A small serine on a helix, surrounded by larger arginine, leucine and methionine side chains, marked the site on the target, a bacterial DUSAM domain-containing protein. The binder was a 124-residue nanobody.

Target sequence: MNEQHDWDKVREWEKRLDQDQVLAPDVTDLIRRVARDVAIPEEEAQRAVGTPIAATMLLREMSRRIREGSRRLMRAISEANRRKEAGDAAGARKILEEVLAAEIVPLYRQHVEAELSYLE

Starting nanobody: DVQLVESGGGLVQAGGSLRLSCAASGFTFSHYLMYWGRQAPGKGREWVSGIDTSGGAIAYASSVKGRFTISRDNAKNTLYLQMNNLKPEDTALYYCARRPIGGDSSPRSAYDHWGQGTQVTVSS

Structure prediction before any mutation:
Amino acid sequence: MNEQHDWDKVREWEKRLDQDQVLAPDVTDLIRRVARDVAIPEEEAQRAVGTPIAATMLLREMSRRIREGSRRLMRAISEANRRKEAGDAAGARKILEEVLAAEIVPLYRQHVEAELSYLE
Amino acid sequence: DVQLVESGGGLVQAGGSLRLSCAASGFTFSHYLMYWGRQAPGKGREWVSGIDTSGGAIAYASSVKGRFTISRDNAKNTLYLQMNNLKPEDTALYYCARRPIGGDSSPRSAYDHWGQGTQVTVSS
Repeated sequence: MNEQHDWDKVREWEKRLDQDQVLAPDVTDLIRRVARDVAIPEEEAQRAVGTPIAATMLLREMSRRIREGSRRLMRAISEANRRKEAGDAAGARKILEEVLAAEIVPLYRQHVEAELSYLE
Repeated sequence: DVQLVESGGGLVQAGGSLRLSCAASGFTFSHYLMYWGRQAPGKGREWVSGIDTSGGAIAYASSVKGRFTISRDNAKNTLYLQMNNLKPEDTALYYCARRPIGGDSSPRSAYDHWGQGTQVTVSS
């Protein structure tokens, strides 16, 4: 019923022990699409799909950005909410600003920017 | 169109359990942090629990920690809330939600990112 999304496909590829098909066209297309999502330059993605080792390493880096960025975002939002509830709006803002300063994944940056706007 | 449809509510005695589901459509579910909230009669909406895009990071309000478990199944576009050891004060309309992204933070967008809710009533 539900089709698997590109980011879920990348997570599944990271888990595979067998990388025989990592240069298949559907996989290299997936790598190029997700590379843009997670702020990997097009030239870097194009070089990586030239060999199985580089493609596998890029898939792992993309999966890491997706997983770790999501975890950092949830923790920051939770702590910011606790601080806001305690009357410390400035502390809440600082936590979110620190995440935004380090986050490079566009979707996660958009989430943090929205959270900052709700503190205004 | 973004749609969130909650189910699994009902009437339960104190100490009992319920499992809520939230079916999502109209957006890329696996890209969004998802939340459960609740609204008791005569009170404002209370944040209950949140979960990151993969389920690796989870947070709970202190009033439900240890009793409720949030989870998600990205293949089924479904968010869950397992509620154990229910108390009369848990009686509320329970909603799943996603926050708007980008420059559209209007109240209408917030409504479009919530479901109708599912009623949980805990009798003692």

All structures, and all effects on binding, were computed rather than measured. Numbering runs sequentially along each chain and follows no antibody scheme.

In the starting model, the nanobody's CDR2 loop hydrogen-bonded to that serine, target Ser70. CDR1 stretched from target His5 to Met74, while CDR3 lay against the helix bearing target His111 and Glu115. Each mutant made one swap in the working design, the best sequence up to that point.

## Mutant 1: p.Ala57Ser

With p.Ala57Ser in place, the target was predicted to be engaged less well than by the working design. Ala57, in CDR2, had rested against target Arg71 and Met74, whereas the mutant could not be placed reliably. A hydroxyl probably suited the nonpolar parts of those side chains less than a plain methyl did.

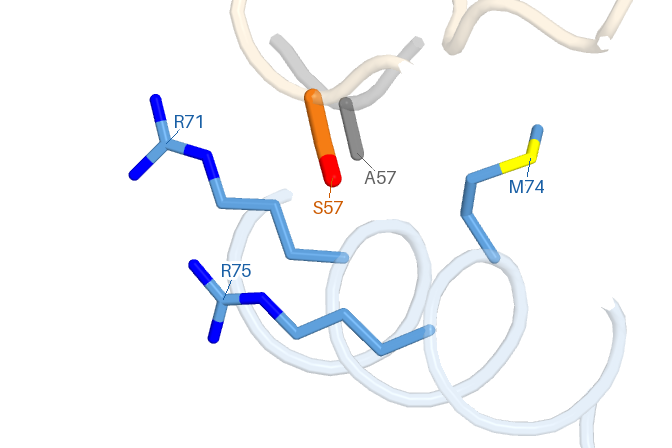
The p.Ala57Ser swap, with the old side chain in gray, the new one in orange, and target Arg71, Met74 and Arg75 in blue. In every panel, a dashed line is a polar contact in that particular model; a bond that most other predictions lack is treated as absent in the text.

## Mutant 2: p.Pro100Gln

Introducing p.Pro100Gln was expected to leave the nanobody an equally good binder. Pro100, in CDR3, had grazed target Ala114 and Tyr118, and glutamine grazed only Ala114. Little contact was at stake either way, and the working design kept proline.

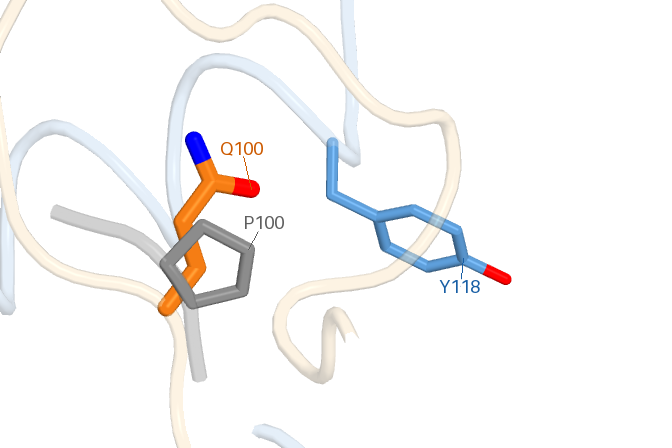
The p.Pro100Gln swap beside target Tyr118.

## Mutant 3: p.Ser105Val

Owing to p.Ser105Val, the modelled complex weakened. Ser105, in CDR3, had made no lasting contact with the target, and the mutant's position was uncertain, so the contacts did not explain the loss.

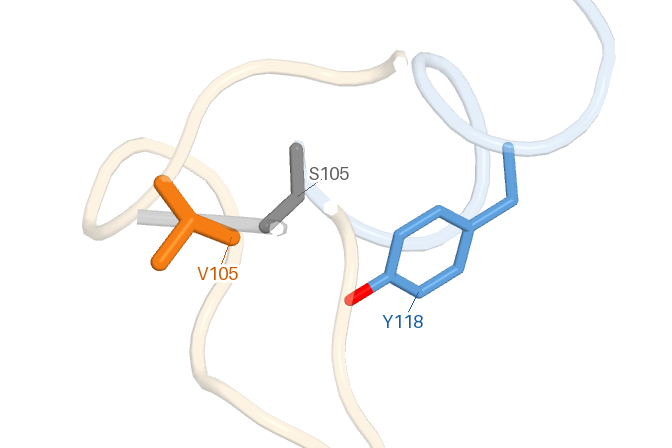
The p.Ser105Val mutant laid onto the working design's pose, with target Tyr118.

## Mutant 4: p.Leu33Met

The swap p.Leu33Met weakened predicted binding. Leu33, in CDR1, had nestled against target Leu73 and Met74, but no dependable arrangement emerged with methionine. Both side chains are hydrophobic, so this patch may have preferred leucine's branched shape to a longer, more flexible chain.

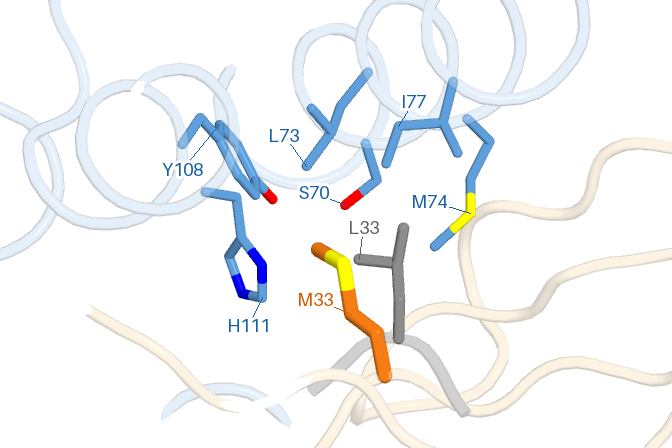
The p.Leu33Met swap among target Ser70, Leu73, Met74 and Ile77.

## Mutant 5: p.Asp52Tyr

Binding was computed for p.Asp52Tyr, and the result was a large loss relative to the working design. Asp52, in CDR2, had hydrogen-bonded to target Ser70 and lain against both Ser70 and Met74. The mutant had no well-defined pose. A bulky ring probably could not fit where the short carboxylate had met the serine.

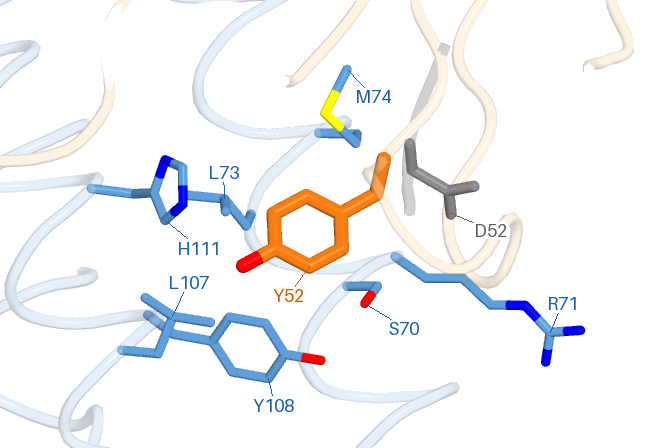
The p.Asp52Tyr swap near target Ser70, Arg71, Met74 and Tyr108.

## Mutant 6: p.Ser30Arg

With p.Ser30Arg in place, predicted engagement of the target fell below that of the working design. Ser30, in CDR1, had brushed target His5, Asp8 and Arg11, and the mutant could not be positioned with confidence. Arginine's bulk may have been unwelcome here, as may its positive charge near target Arg11.

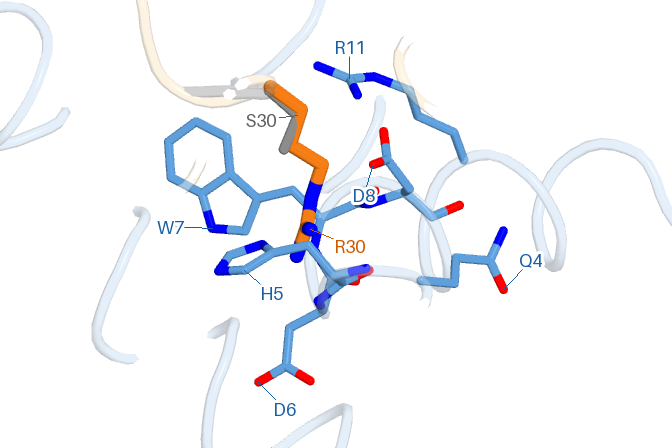
The p.Ser30Arg mutant laid onto the working design's pose, near target His5, Asp8 and Arg11.

## Mutant 7: p.Gly50Pro

Introducing p.Gly50Pro was expected to leave the nanobody a weaker binder. Gly50, at the start of CDR2, had only skimmed target Met74, and the mutant's placement was unresolved. Proline restricts the backbone and removes an amide hydrogen, so the cost may have arisen within the nanobody's own fold.

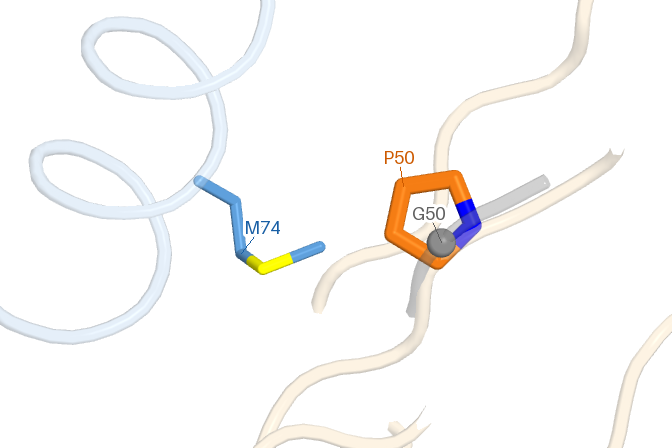
The p.Gly50Pro swap beside target Met74.

## Mutant 8: p.Ser30Thr

Owing to p.Ser30Thr, the complex was predicted to weaken. Serine's light contacts with target His5, Asp8 and Arg11 gave way to an uncertain pose. Threonine adds only a methyl group and no charge, so its loss, taken with arginine's, suggested limited room at this CDR1 position.

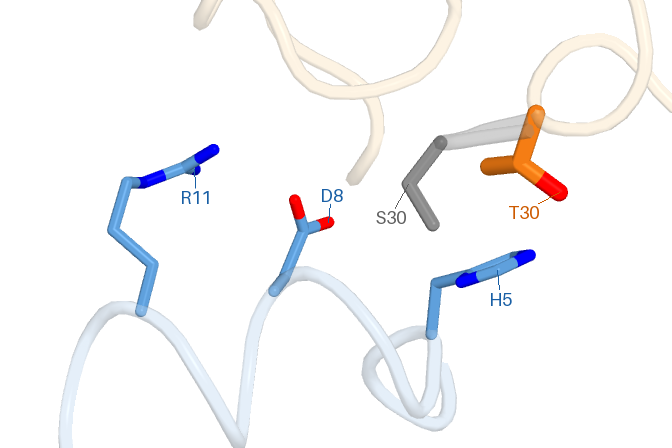
The p.Ser30Thr swap with target His5, Asp8 and Arg11.

## Mutant 9: p.Ser54Ile

The swap p.Ser54Ile left computed binding about unchanged. Ser54, in CDR2, had made glancing contact with target Arg11 and Ser70, while isoleucine leaned on target Arg11 and Arg67. Fuller contact brought no advantage, perhaps because a wholly nonpolar group was an indifferent match for charged neighbors. The swap was not kept.

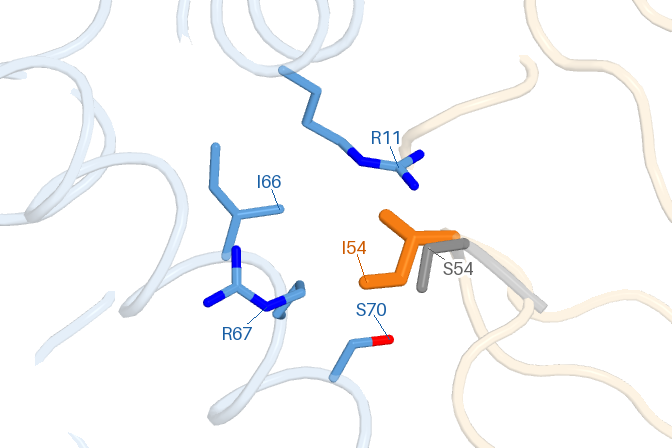
The p.Ser54Ile swap with target Arg11, Ile66, Arg67 and Ser70.

## Mutant 10: p.Thr53Val

Binding was modelled for p.Thr53Val, and the result was a loss relative to the working design. Thr53, in CDR2, had hydrogen-bonded to target Ser70, and the mutant found no convincing placement. Valine has nearly threonine's shape but lacks its hydroxyl, which pointed to the missing bond as the cause.

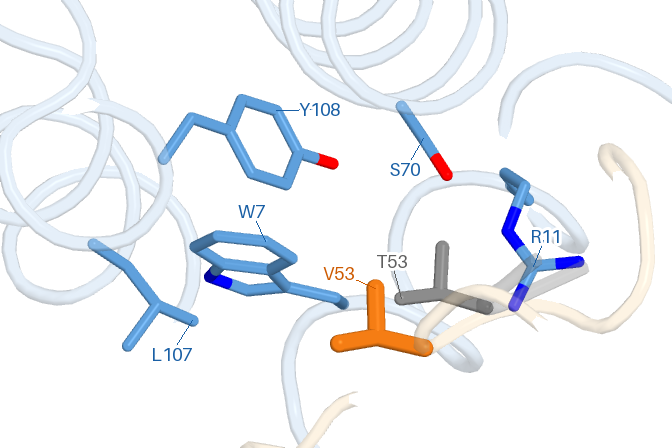
The p.Thr53Val swap near target Trp7, Arg11, Ser70 and Tyr108.

## Mutant 11: p.Thr53Met

With p.Thr53Met in place, the target was predicted to be engaged about as well as by the working design. Methionine also gave up the bond to target Ser70, but it reached target Leu107, Tyr108 and His111. This new packing plausibly repaid the loss in a way that the shorter valine could not. Threonine stayed.

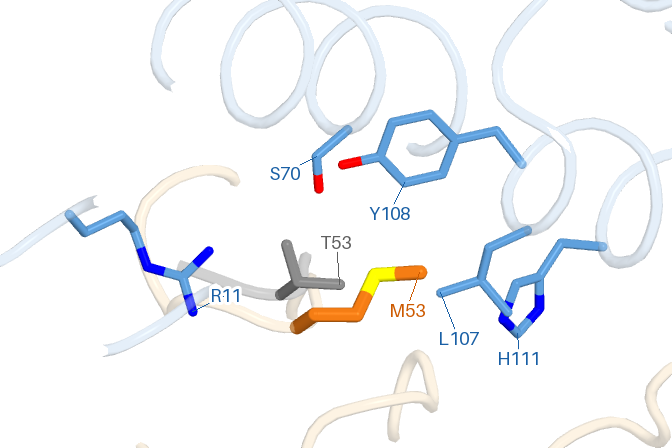
The p.Thr53Met swap with target Ser70, Leu107, Tyr108 and His111.

## Mutant 12: p.Asp52His

Introducing p.Asp52His was expected to leave the nanobody a much weaker binder. Aspartate's fit against target Ser70 and Met74 was replaced by no trustworthy arrangement. Histidine, like tyrosine, can form hydrogen bonds, so that ability alone seemed insufficient. Aspartate's small size probably mattered, and possibly its negative charge near target Arg71.

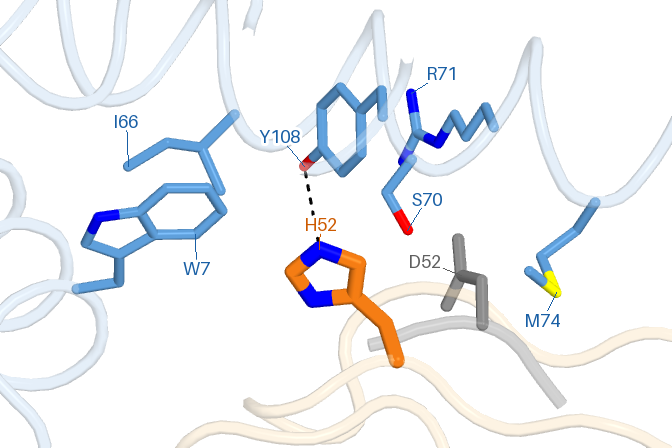
The p.Asp52His swap near target Ser70, Arg71 and Met74.

## Mutant 13: p.Gly102Ser

Owing to p.Gly102Ser, the modelled complex strengthened. Gly102, in CDR3, had lacked any stable target contact. Serine settled against target Gln110, made a backbone-to-backbone hydrogen bond with it, and also hydrogen-bonded to target Glu113. These additions, perhaps helped by a less flexible loop, apparently outweighed the lost packing of binder Leu33 on target Met74. The mutant became the working design.

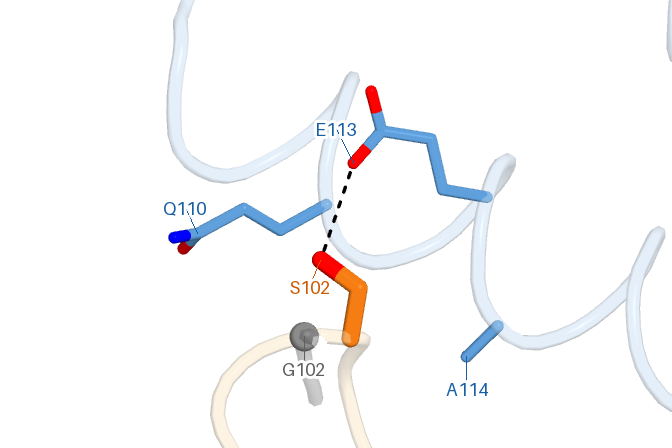
The p.Gly102Ser swap with target Gln110, Glu113 and Ala114.

## Mutant 14: p.Ser102Leu

The swap p.Ser102Leu weakened predicted binding. Leucine preserved the backbone bond and packing with target Gln110, but merely rested against target Glu113, where serine had formed a hydrogen bond. The comparison suggested that the hydroxyl itself was useful, since a hydrocarbon side chain cannot donate such a bond to a carboxylate.

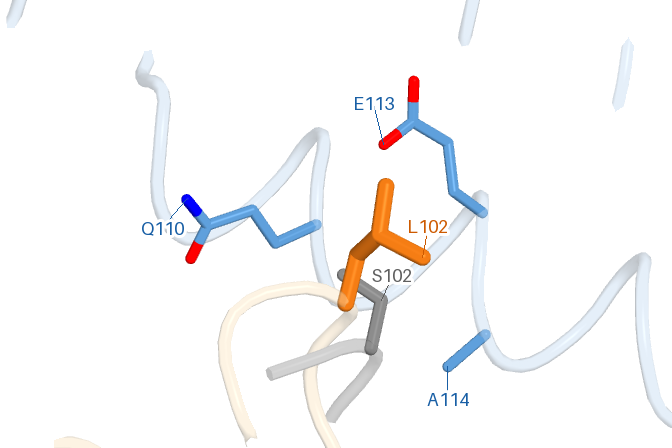
The p.Ser102Leu swap with target Gln110, Glu113 and Ala114.

## Mutant 15: p.Ser54Thr

Binding was computed for p.Ser54Thr, and the result was a large gain over the working design. Binder Ser54 by now lay against target Arg11, and threonine did the same, so the contacts did not account for the gain. Threonine may have combined useful branching with the hydroxyl that isoleucine lacked, although isoleucine had been tried before the CDR3 change. The swap was carried forward.

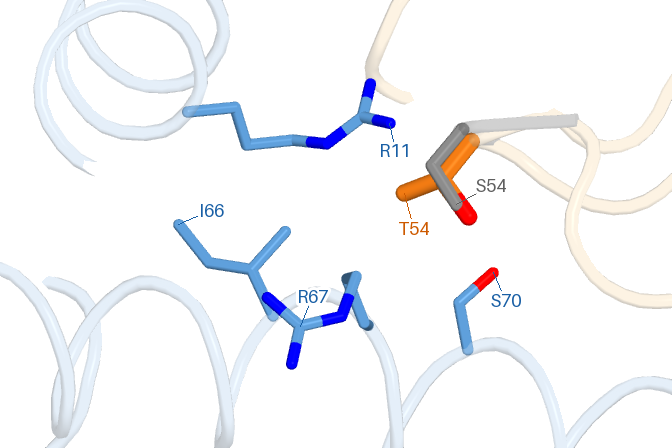
The p.Ser54Thr swap with target Arg11, Ile66, Arg67 and Ser70.

## Mutant 16: p.Pro100Asp

With p.Pro100Asp in place, modelled engagement of the target was poorer than with the working design. Proline, which now sat against target Tyr118, was replaced by a residue that made a backbone hydrogen bond to it. Binder Leu33 regained target Met74, but binder Ser102 lost its contacts with target Gln110 and Glu113. The swap seemed to have disturbed the loop, trading one new bond for established ones nearby.

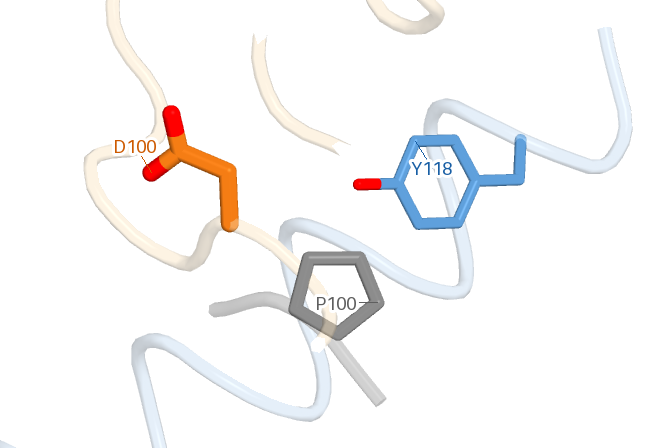
The p.Pro100Asp swap beside target Tyr118.

## Mutant 17: p.Ile101Ala

Introducing p.Ile101Ala was expected to leave the nanobody a far weaker binder. Ile101, in CDR3, had covered target Leu107, Gln110 and His111, and alanine no longer reached Leu107. Although binder Tyr32 gained contact with target His111, hydrogen bonds vanished between binder Ser30 and target Asp8, and between binder Asp52 and the backbone of target Arg71. Isoleucine's hydrophobic bulk may therefore have helped to seat the other loops too.

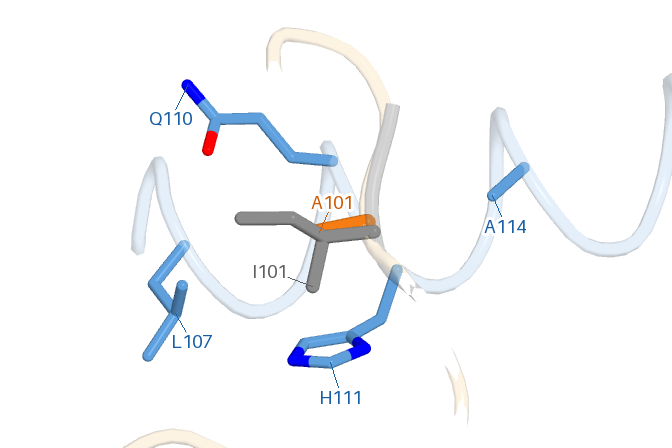
The p.Ile101Ala swap with target Leu107, Gln110, His111 and Ala114.

## Mutant 18: p.Ile58Thr

After p.Ile58Thr, the complex was predicted to hold about as well as before. Ile58, in CDR2, had made no persistent target contact. Threonine just reached target Met74, while binder Asp52 lost its bond to the backbone of target Arg71. This apparently peripheral position tolerated a polar residue, but the swap was not kept.

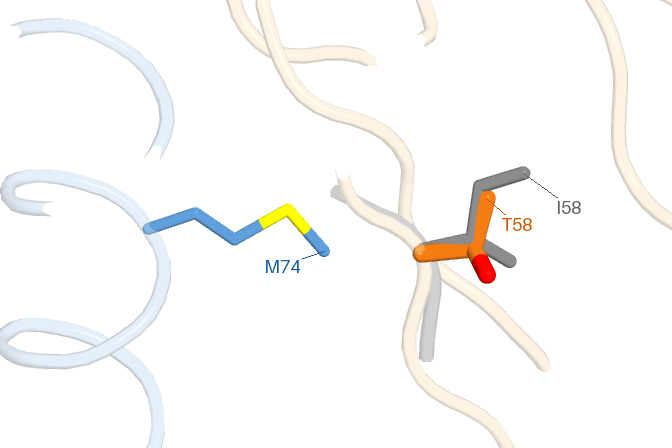
The p.Ile58Thr swap beside target Met74.

## The resulting design

The best design overall carried p.Ser54Thr and p.Gly102Ser. Its predicted binding was far better than that of the start, and its interface was modelled with moderate confidence.

Final nanobody: DVQLVESGGGLVQAGGSLRLSCAASGFTFSHYLMYWGRQAPGKGREWVSGIDTTGGAIAYASSVKGRFTISRDNAKNTLYLQMNNLKPEDTALYYCARRPISGDSSPRSAYDHWGQGTQVTVSS

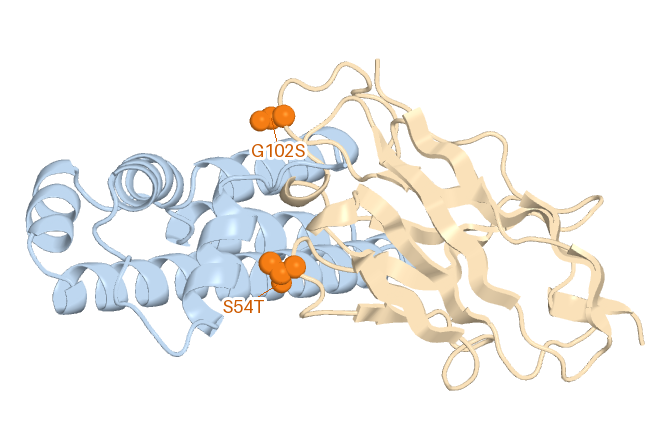
The whole final complex, with the target in pale blue, the binder in pale orange, and the changed binder side chains Thr54 and Ser102 as orange spheres.

In CDR2, the predictions favored compact side chains: Asp52 and Thr53 hydrogen-bonding to target Ser70, Thr54 against target Arg11, and a nonpolar Ala57 against target Arg71 and Met74. Methionine was an acceptable alternative at position 53. In CDR1, they favored a small Ser30 beside target Asp8 and a branched Leu33 on target Leu73.

In CDR3, they favored hydrophobic bulk at Ile101 to reach target Leu107, a hydroxyl at Ser102 for target Glu113, and Pro100 beside target Tyr118, although glutamine matched proline in the starting design. Binder Arg99 formed a salt bridge with target Glu115 in both the starting and final models, but was never varied.

The changes most to be avoided, by these predictions, were an aromatic ring at binder position 52 and trimming position 101 to alanine. Smaller penalties argued against arginine or threonine at 30, methionine at 33, proline at 50, valine at 53 or 105, serine at 57, aspartate at 100 and leucine at 102.